Designing a nanobody against a Streptomyces S1 motif domain-containing protein

The target was an S1 motif domain-containing protein from Streptomyces.

Target sequence used: MVNYEWDAVKQEFPFGAEVAGAVERVASFGIFISIEGVRRYGALADVAGMHKRDDDDSVLIWPEVGESITGVVVGHSEHNQQLKLHLT

Starting nanobody, numbered sequentially rather than by an antibody scheme: QVKLEESGGGLVQAGGSLRLSCAASGRTTDDFIMGWFRQTPGKERELVAAILPDDGSTHYADSVKGRFTISRDNAKSTVYLQMNSLKPEDTAVYYCAAQDYGSPEDYWGPGTQVTVSS

Predicted starting complex, target first:
Amino acid sequence: MVNYEWDAVKQEFPFGAEVAGAVERVASFGIFISIEGVRRYGALADVAGMHKRDDDDSVLIWPEVGESITGVVVGHSEHNQQLKLHLT
Amino acid sequence: QVKLEESGGGLVQAGGSLRLSCAASGRTTDDFIMGWFRQTPGKERELVAAILPDDGSTHYADSVKGRFTISRDNAKSTVYLQMNSLKPEDTAVYYCAAQDYGSPEDYWGPGTQVTVSS
């Protein structure tokens, strides 16, 4: 069981760090992600950080709840205590 | 708990412009991601534009980039979509949507029709 405070999560996942996780919830402008090995804190990939279809760059790829994902940290949201990811 | 209402749709000739407005009421939406989707009959809704709450950064579908501009006026609780150089392919029902940045709560407007004639 991993029990981290927010400061420890930021130190483990600095800007540019690779993150593995699973889609927890799909919403209108992004996805919420549970982070592998982290219990209390999650991540968001908003529409700027999501994949686009190979054949149409105007169409985002919307993963399903439970789907495994990887991404890189592009930010820390202090007021939400969330990682901001761009999916890889 | 948030109500969204679009306005500014209508009929316009190709090459013309329209400005859509989305007024939010209920609780504050200053911390929400807000934006626009559009849908044609028989197709899924597609993202058109979004404006993020943190730094006001914007995202556009490639099909509208350079022609559409999203903006936000927090004092009026309103998000705008300026649509220039309209094409018949832009004909759709345009929906305003809002998502709480810290949780997956979603809110949608009833939609406004935009029709672009050739």

None of these binders was made or tested, and all structures and binding outcomes are computed predictions.

Trial 1 was H59S in CDR2, where the binder's histidine lay against target Val47. In the computational screen, the swap was predicted to leave binding about unchanged. Ser59 made no steady contact, while binder Tyr101 gained contacts with target Asp46 and Lys84, and the backbone of binder Gly102 hydrogen-bonded to target Gln82. Those gains may have offset the loss. The starting design remained the incumbent, meaning the best so far and the base for the next trial.

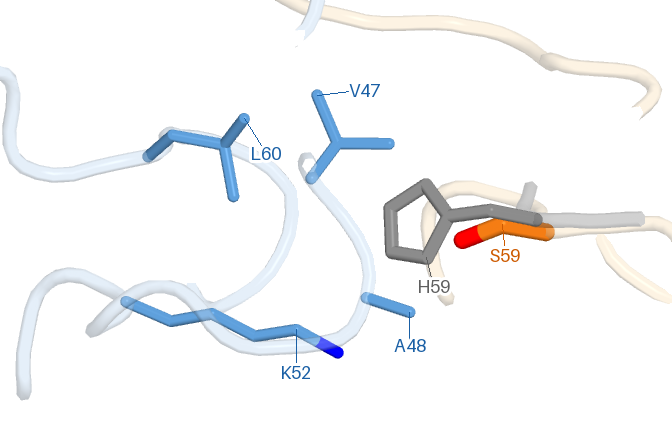
H59S near target Val47, Ala48 and Leu60, with the old side chain in gray, the new one in orange and target residues in blue. Only one of the repeated predictions is pictured each time, with dashes for its possible hydrogen bonds; the description keeps to bonds found in a majority of the models.

Trial 2 was P104E in CDR3, replacing a proline that touched target Arg25 and Phe32. The swap hardly moved predicted binding and was not kept. Glu104 still touched Arg25 but lost Phe32. An acid beside an arginine looks attractive, but no salt bridge appeared.

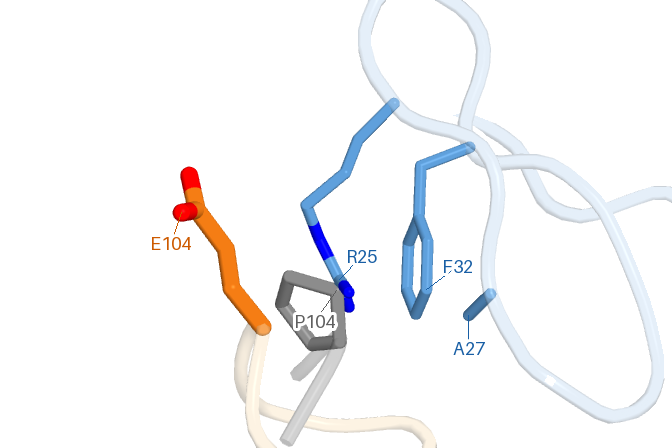
P104E with target Arg25, Ala27 and Phe32.

Trial 3 was G35M, at a CDR1 glycine that just grazed target Phe29. The predicted binding verdict was unfavorable, so glycine stayed. The variant could not be placed reliably on the target. Glycine has no side chain, and methionine may have taken up room that the Phe29 ring needed.

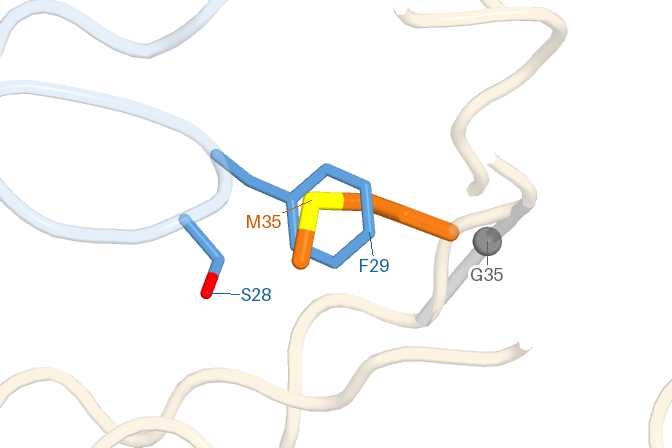
G35M laid onto the earlier design's pose, beside target Ser28 and Phe29.

Trial 4 combined D31N in CDR1 with Q99L, Y101L and G102S in CDR3. Binder Asp31 had no steady contact, while Gln99 touched target Ala27 and Phe29 and hydrogen-bonded to the backbone of target Ser28 and Phe29. Binder Tyr101 rested on target Leu44, and Gly102 brushed target Asn80. With these swaps, the binder was predicted to hold the target far more firmly, and it became the incumbent.

Asn31 now met target His79 and hydrogen-bonded to Asn80. Leu99 gave up the glutamine's hydrogen bonds but covered target Ala27, Phe29 and Phe32, a nonpolar patch that plausibly suited leucine. Leu101 and Ser102 touched what their predecessors had. Elsewhere, binder Leu47 gained a backbone-to-backbone hydrogen bond with target Ser58, and binder Pro104 lost target Arg25. This trial alone could not assign credit to any one swap.

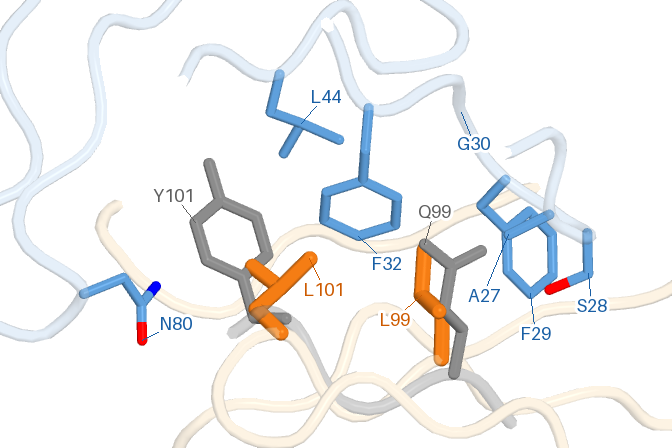
Q99L and Y101L with target Ala27, Phe29, Phe32 and Leu44.

Trial 5 combined I33S, P53G, D55E and L99G. Ile33 in CDR1 touched target Phe29, binder Leu99 covered the nonpolar patch, and Pro53 and Asp55 in CDR2 had no steady contacts. Carrying these swaps, the binder was expected to attach about as firmly as before, so the incumbent stood. Ser33 still touched Phe29, but Gly99 scarcely did. The pose shifted, costing the contacts of binder Asn31 and the backbone bond to target Ser58. In exchange, binder Leu47 reached target Leu60, and binder Leu52 settled against target Asp46 and Val47, which may have compensated.

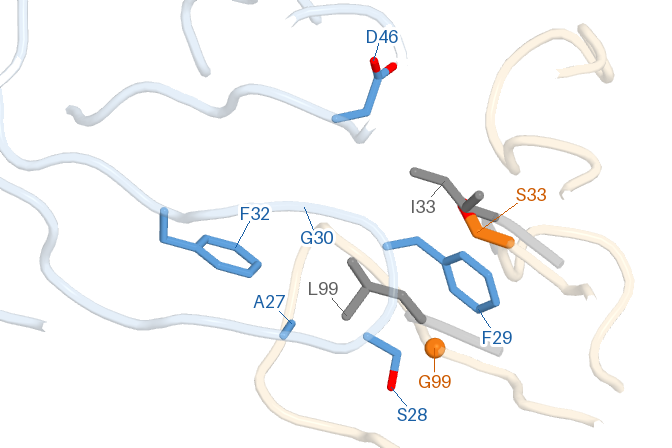
L99G and I33S with target Ala27, Phe29, Phe32 and Asp46.

Trial 6 was D54N, at a CDR2 aspartate that formed a salt bridge with target Lys84. By prediction, it made the binder neither appreciably tighter nor looser, and it was not kept. Asn54 leaned on target His79 and binder His59 reached target Ala48, while binder Asn31 lost its hydrogen bond and Leu101 lost target Leu44. The salt bridge was apparently replaceable.

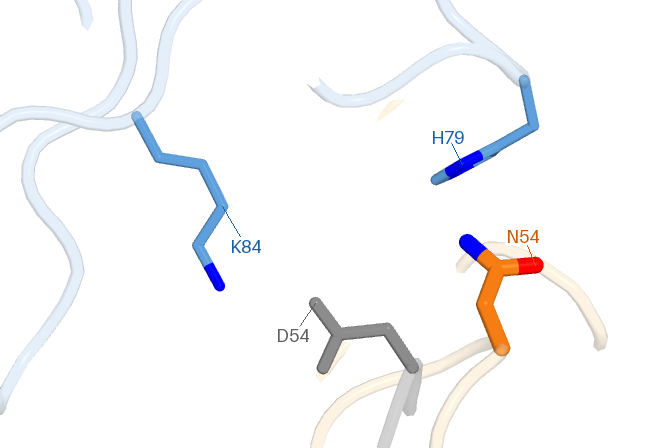
D54N with target His79 and Lys84.

Trial 7 was A97F, at a CDR3 alanine sitting against target Phe29. The screen predicted much weaker binding, and alanine stayed. No dependable pose emerged. Since a methyl group already reached Phe29, a whole aromatic ring probably had nowhere to fit.

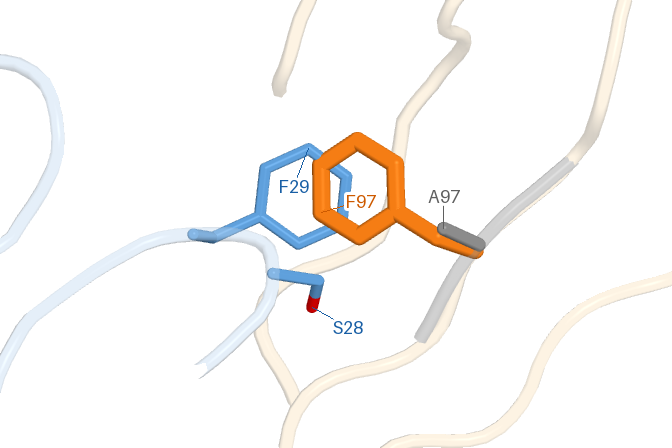
A97F laid onto the earlier design's pose, beside target Ser28 and Phe29.

Trial 8 combined I33M, A50T, S102D and D106M. Binder Ile33 and Ala50, the latter in CDR2, both touched target Phe29, and Ser102 brushed target Asn80. Asp106 in CDR3 lay against target Ala27 and Ser28, hydrogen-bonding to the serine's side chain and backbone. The set severely impaired predicted binding and was dropped. With no reliable pose, the cause stayed open, though crowding around Phe29 and loss of the Ser28 bonds were both plausible.

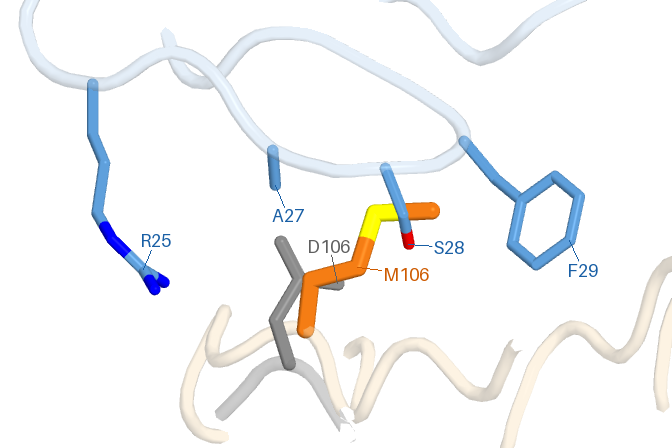
D106M laid onto the earlier design's pose, near target Ala27, Ser28 and Phe29.

Trial 9 was P104L, at a proline that in this incumbent touched only target Phe32. The predicted verdict was roughly neutral, so proline stayed. Leu104 contacted both Arg25 and Phe32 on the target, and its backbone hydrogen-bonded to Arg25. The added contacts brought no clear benefit.

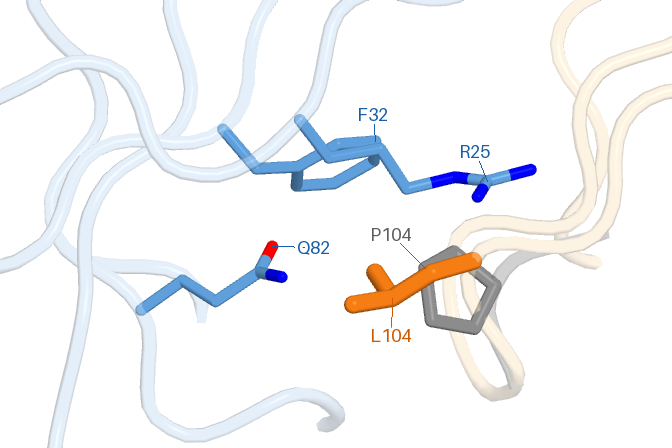
P104L with target Arg25, Phe32 and Gln82.

Trial 10 combined I33L, G35L, L52I and L101I. Binder Ile33 touched target Phe29 and Gly35 grazed it, Leu52 only brushed target Asp46 and Lys84, and Leu101 rested on target Leu44. With these swaps, the binder was predicted to hold on far less firmly, and the incumbent stood. There was no trustworthy pose to inspect. G35L was a natural suspect given the methionine result there, but exchanging leucine and isoleucine moves a branch point and can also spoil a close fit.

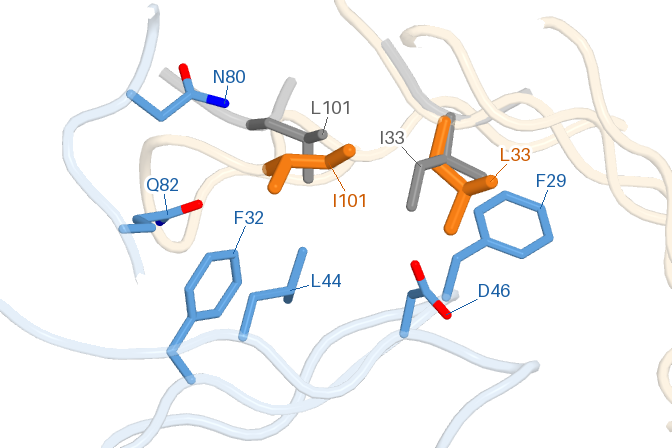
L101I and I33L laid onto the earlier design's pose, near target Phe29, Phe32 and Leu44.

Trial 11 combined I33W, H59Q, S102W and D106M. Binder Ile33 touched target Phe29, His59 touched target Val47, Ser102 skimmed target Asn80, and Asp106 bonded to target Ser28. Carrying this set, the binder was expected to attach much less firmly, and nothing was carried forward. Its position on the target was uncertain. The bulky tryptophans may not have fitted, and methionine could not reproduce the aspartate's hydrogen bonds, but these effects were not separated.

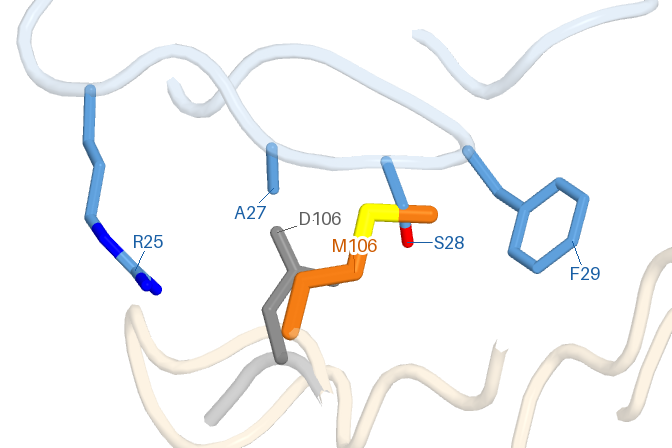
D106M laid onto the earlier design's pose, with target Arg25, Ala27, Ser28 and Phe29.

Trial 12 was P104F, again at the proline against target Phe32. The swap made for a tighter binder by prediction, and this design became the incumbent. Phe104 lay against target Arg25 and Phe32 and hydrogen-bonded to Arg25 through its backbone, while binder His59 gained target Ala48. Leucine had made the same contacts at 104, so those alone did not explain the gain. A flat aromatic ring may fit better against a phenyl ring and an arginine's planar, charged tip.

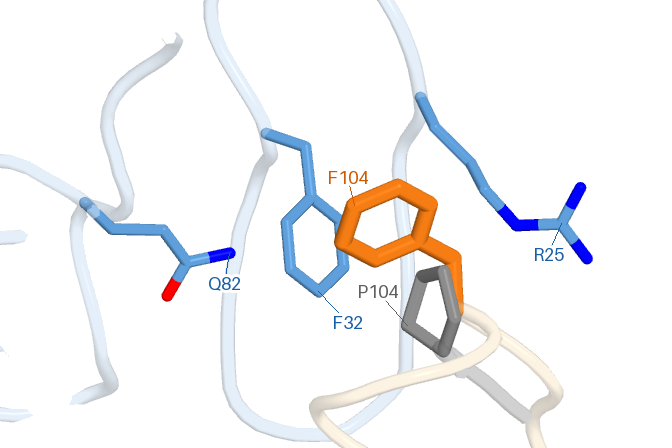
P104F with target Arg25, Phe32 and Gln82.

Trial 13 was I33S alone, at the isoleucine against target Phe29. In the screen, it was predicted to weaken binding greatly, so isoleucine stayed. Ser33 still touched Phe29, but a small polar side chain probably covered the ring less well. The same swap had been tolerated in trial 5, with different accompanying residues and a shifted pose, so its cost seemed to depend on context.

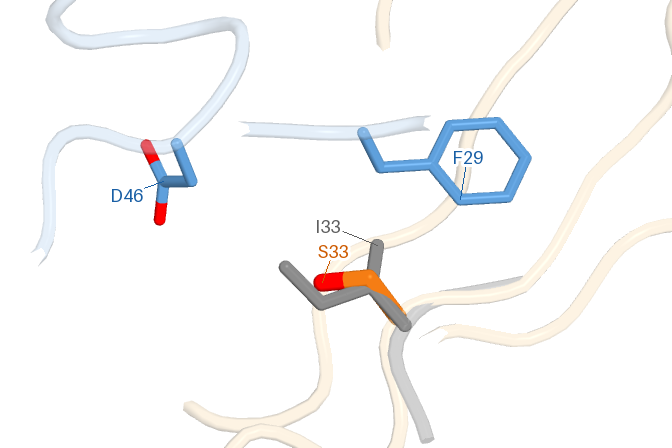
I33S with target Phe29 and Asp46.

Trial 14 was L99G alone, at a leucine then touching target Ala27 and Phe29. It sharply impaired modelled binding and was discarded. Gly99 hardly reached Phe29, and the pose shifted. Binder Asn31 lost target His79 and Asn80, and binder Leu101 lost target Leu44. The leucine probably helped seat the loops as well as covering nonpolar surface. The extra packing that accompanied this swap in trial 5 did not appear here.

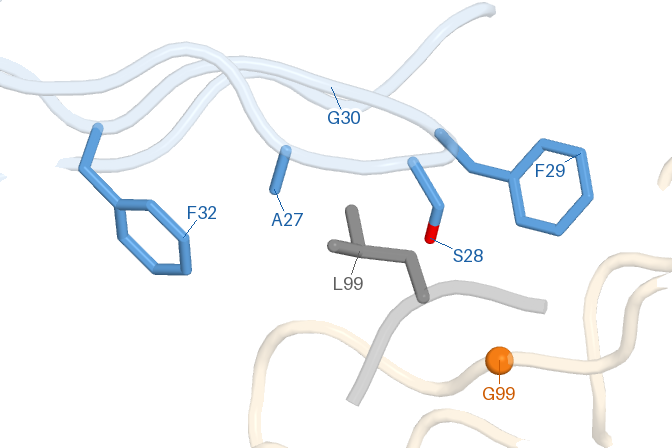
L99G with target Ala27, Phe29 and Phe32.

Trial 15 was L101Y, restoring the original tyrosine where leucine rested on target Leu44. The predicted verdict was strongly unfavorable, and leucine stayed. Tyr101 kept Leu44 and added hydrogen bonds to target Asp46 and, through its backbone, target Asn80. However, binder Asn31 lost target His79 and Asn80, and binder Leu47 lost target Val47. The larger residue seemed to gain local bonds at the expense of the wider fit, suggesting that Y101L had contributed in trial 4.

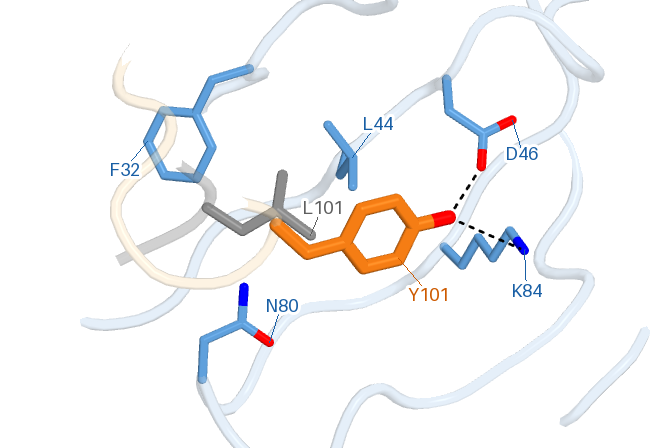
L101Y with target Leu44, Asp46 and Asn80.

Trial 16 was D54P in CDR2, where the aspartate had no steady target contact in this incumbent. With proline, the binder was predicted to hold the target more firmly, and it became the incumbent. Pro54 made no steady contact either, but binder Leu52 settled onto target Asp46, and the backbone of binder Asp62 hydrogen-bonded to target Asp57. Proline restricts backbone motion, so it may have steadied the loop in a useful shape.

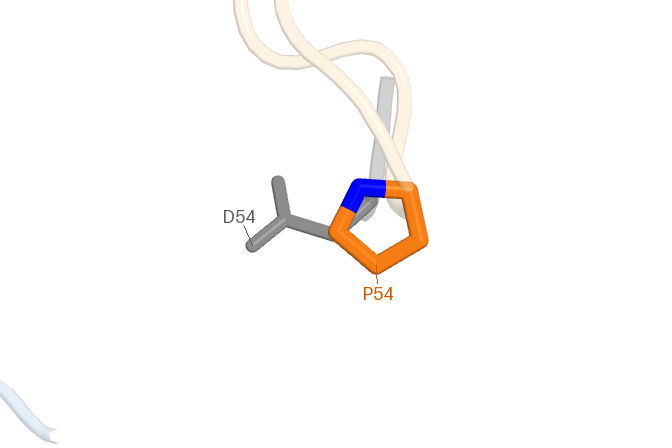
D54P, with no target residue close enough to be drawn.

Trial 17 combined G35S, L99D, F104H and D106F. Binder Gly35 grazed target Phe29, Leu99 touched target Ala27 and Phe29, Phe104 lay against target Arg25 and Phe32, and Asp106 bonded to target Ser28. Carrying these swaps, the binder was expected to attach far less firmly, and the set was dropped. No convincing pose was found. A charge on the nonpolar patch and loss of the Ser28 bonds were likely liabilities, though neither was isolated.

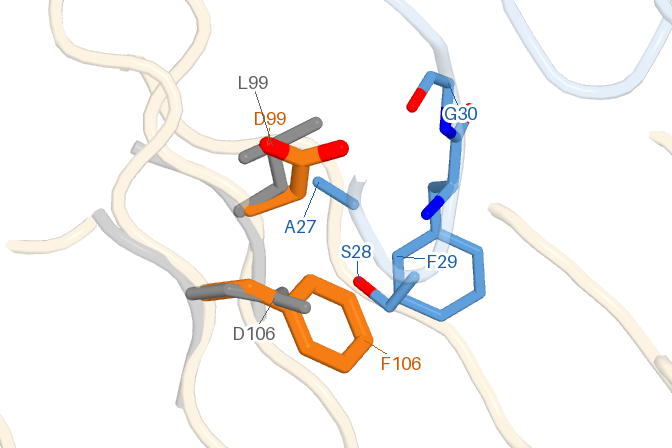
L99D and D106F laid onto the earlier design's pose, near target Ala27, Ser28 and Phe29.

Trial 18 combined N31Q, I33M, H59V and D106L. Binder Asn31 engaged target His79 and Asn80, Ile33 touched target Phe29, His59 touched target Val47 and Ala48, and Asp106 bonded to target Ser28. The swaps made a much looser binder by prediction, and the incumbent stood. The variant took a different pose, with Gln31 making no steady contact. Met33 met target Phe29, Asp46 and Val47, Val59 met target Leu60, and Leu106 met target Phe29. This new packing apparently could not replace the earlier hydrogen-bonded arrangement.

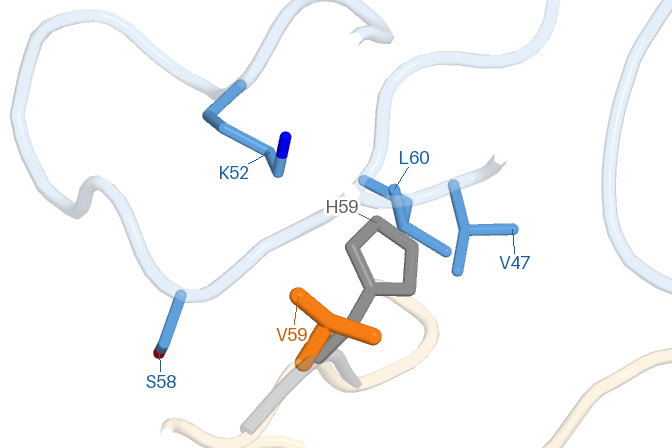
H59V with the old binder laid onto the new pose, near target Val47, Ser58 and Leu60.

Trial 19 combined N31Y, L101V, F104L and D106Y. Binder Asn31 and Asp106 hydrogen-bonded to target Asn80 and Ser28 respectively, Leu101 touched target Leu44, and Phe104 touched target Arg25 and Phe32. The screen predicted far weaker binding, and the set was not kept. The variant could not be positioned reliably. Replacing compact hydrogen-bonding residues with tyrosines may have disrupted the fit, as may shrinking the side chains at 101 and 104.

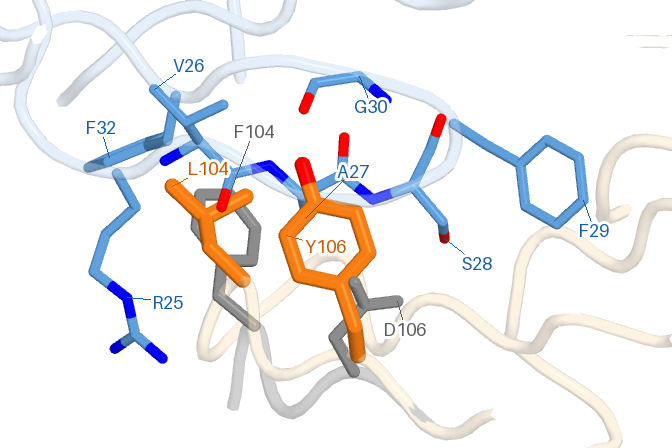
D106Y and F104L laid onto the earlier design's pose, near target Arg25, Ser28 and Phe32.

The best design overall was the incumbent from trial 16, carrying D31N, D54P, Q99L, Y101L, G102S and P104F. It was predicted to bind far better than the start, with a confidently modelled interface.

Final sequence: QVKLEESGGGLVQAGGSLRLSCAASGRTTDNFIMGWFRQTPGKERELVAAILPPDGSTHYADSVKGRFTISRDNAKSTVYLQMNSLKPEDTAVYYCAALDLSSFEDYWGPGTQVTVSS

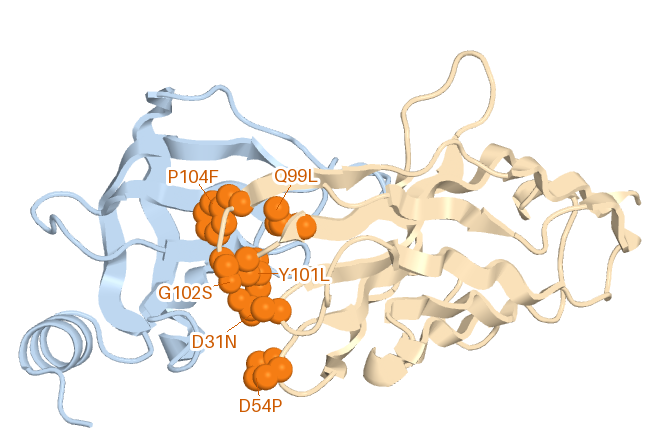
The whole final complex, with the target in pale blue, the binder in pale orange and side chains that differ from the start as orange spheres.

The predictions favored a snug nonpolar pocket around target Phe29, formed by binder Ile33, Phe37, Leu47, Ala50, Ala97 and Leu99. Positions 35 and 97 did best small, while 33 and 99 did best with medium-sized hydrophobic side chains. Beside the pocket, the preferences were leucine over tyrosine at 101, against target Leu44, and phenylalanine at 104, against target Arg25 and Phe32. Proline at 54 seemed to help indirectly.

The favored design also had compact polar residues at 31 and 106, with asparagine bonding to target Asn80 and aspartate to target Ser28. Every variant that replaced Asp106 had much weaker predicted binding, although neither position was ever changed alone. The untouched framework made contacts too, including a salt bridge from binder Glu44 to target Arg53 and the backbone bond from binder Leu47 to target Ser58.

The predictions argued against adding bulk at 35 or 97, trimming 33 or 99 in isolation, and assuming that a new hydrogen bond helps without checking what the rest of the interface lost.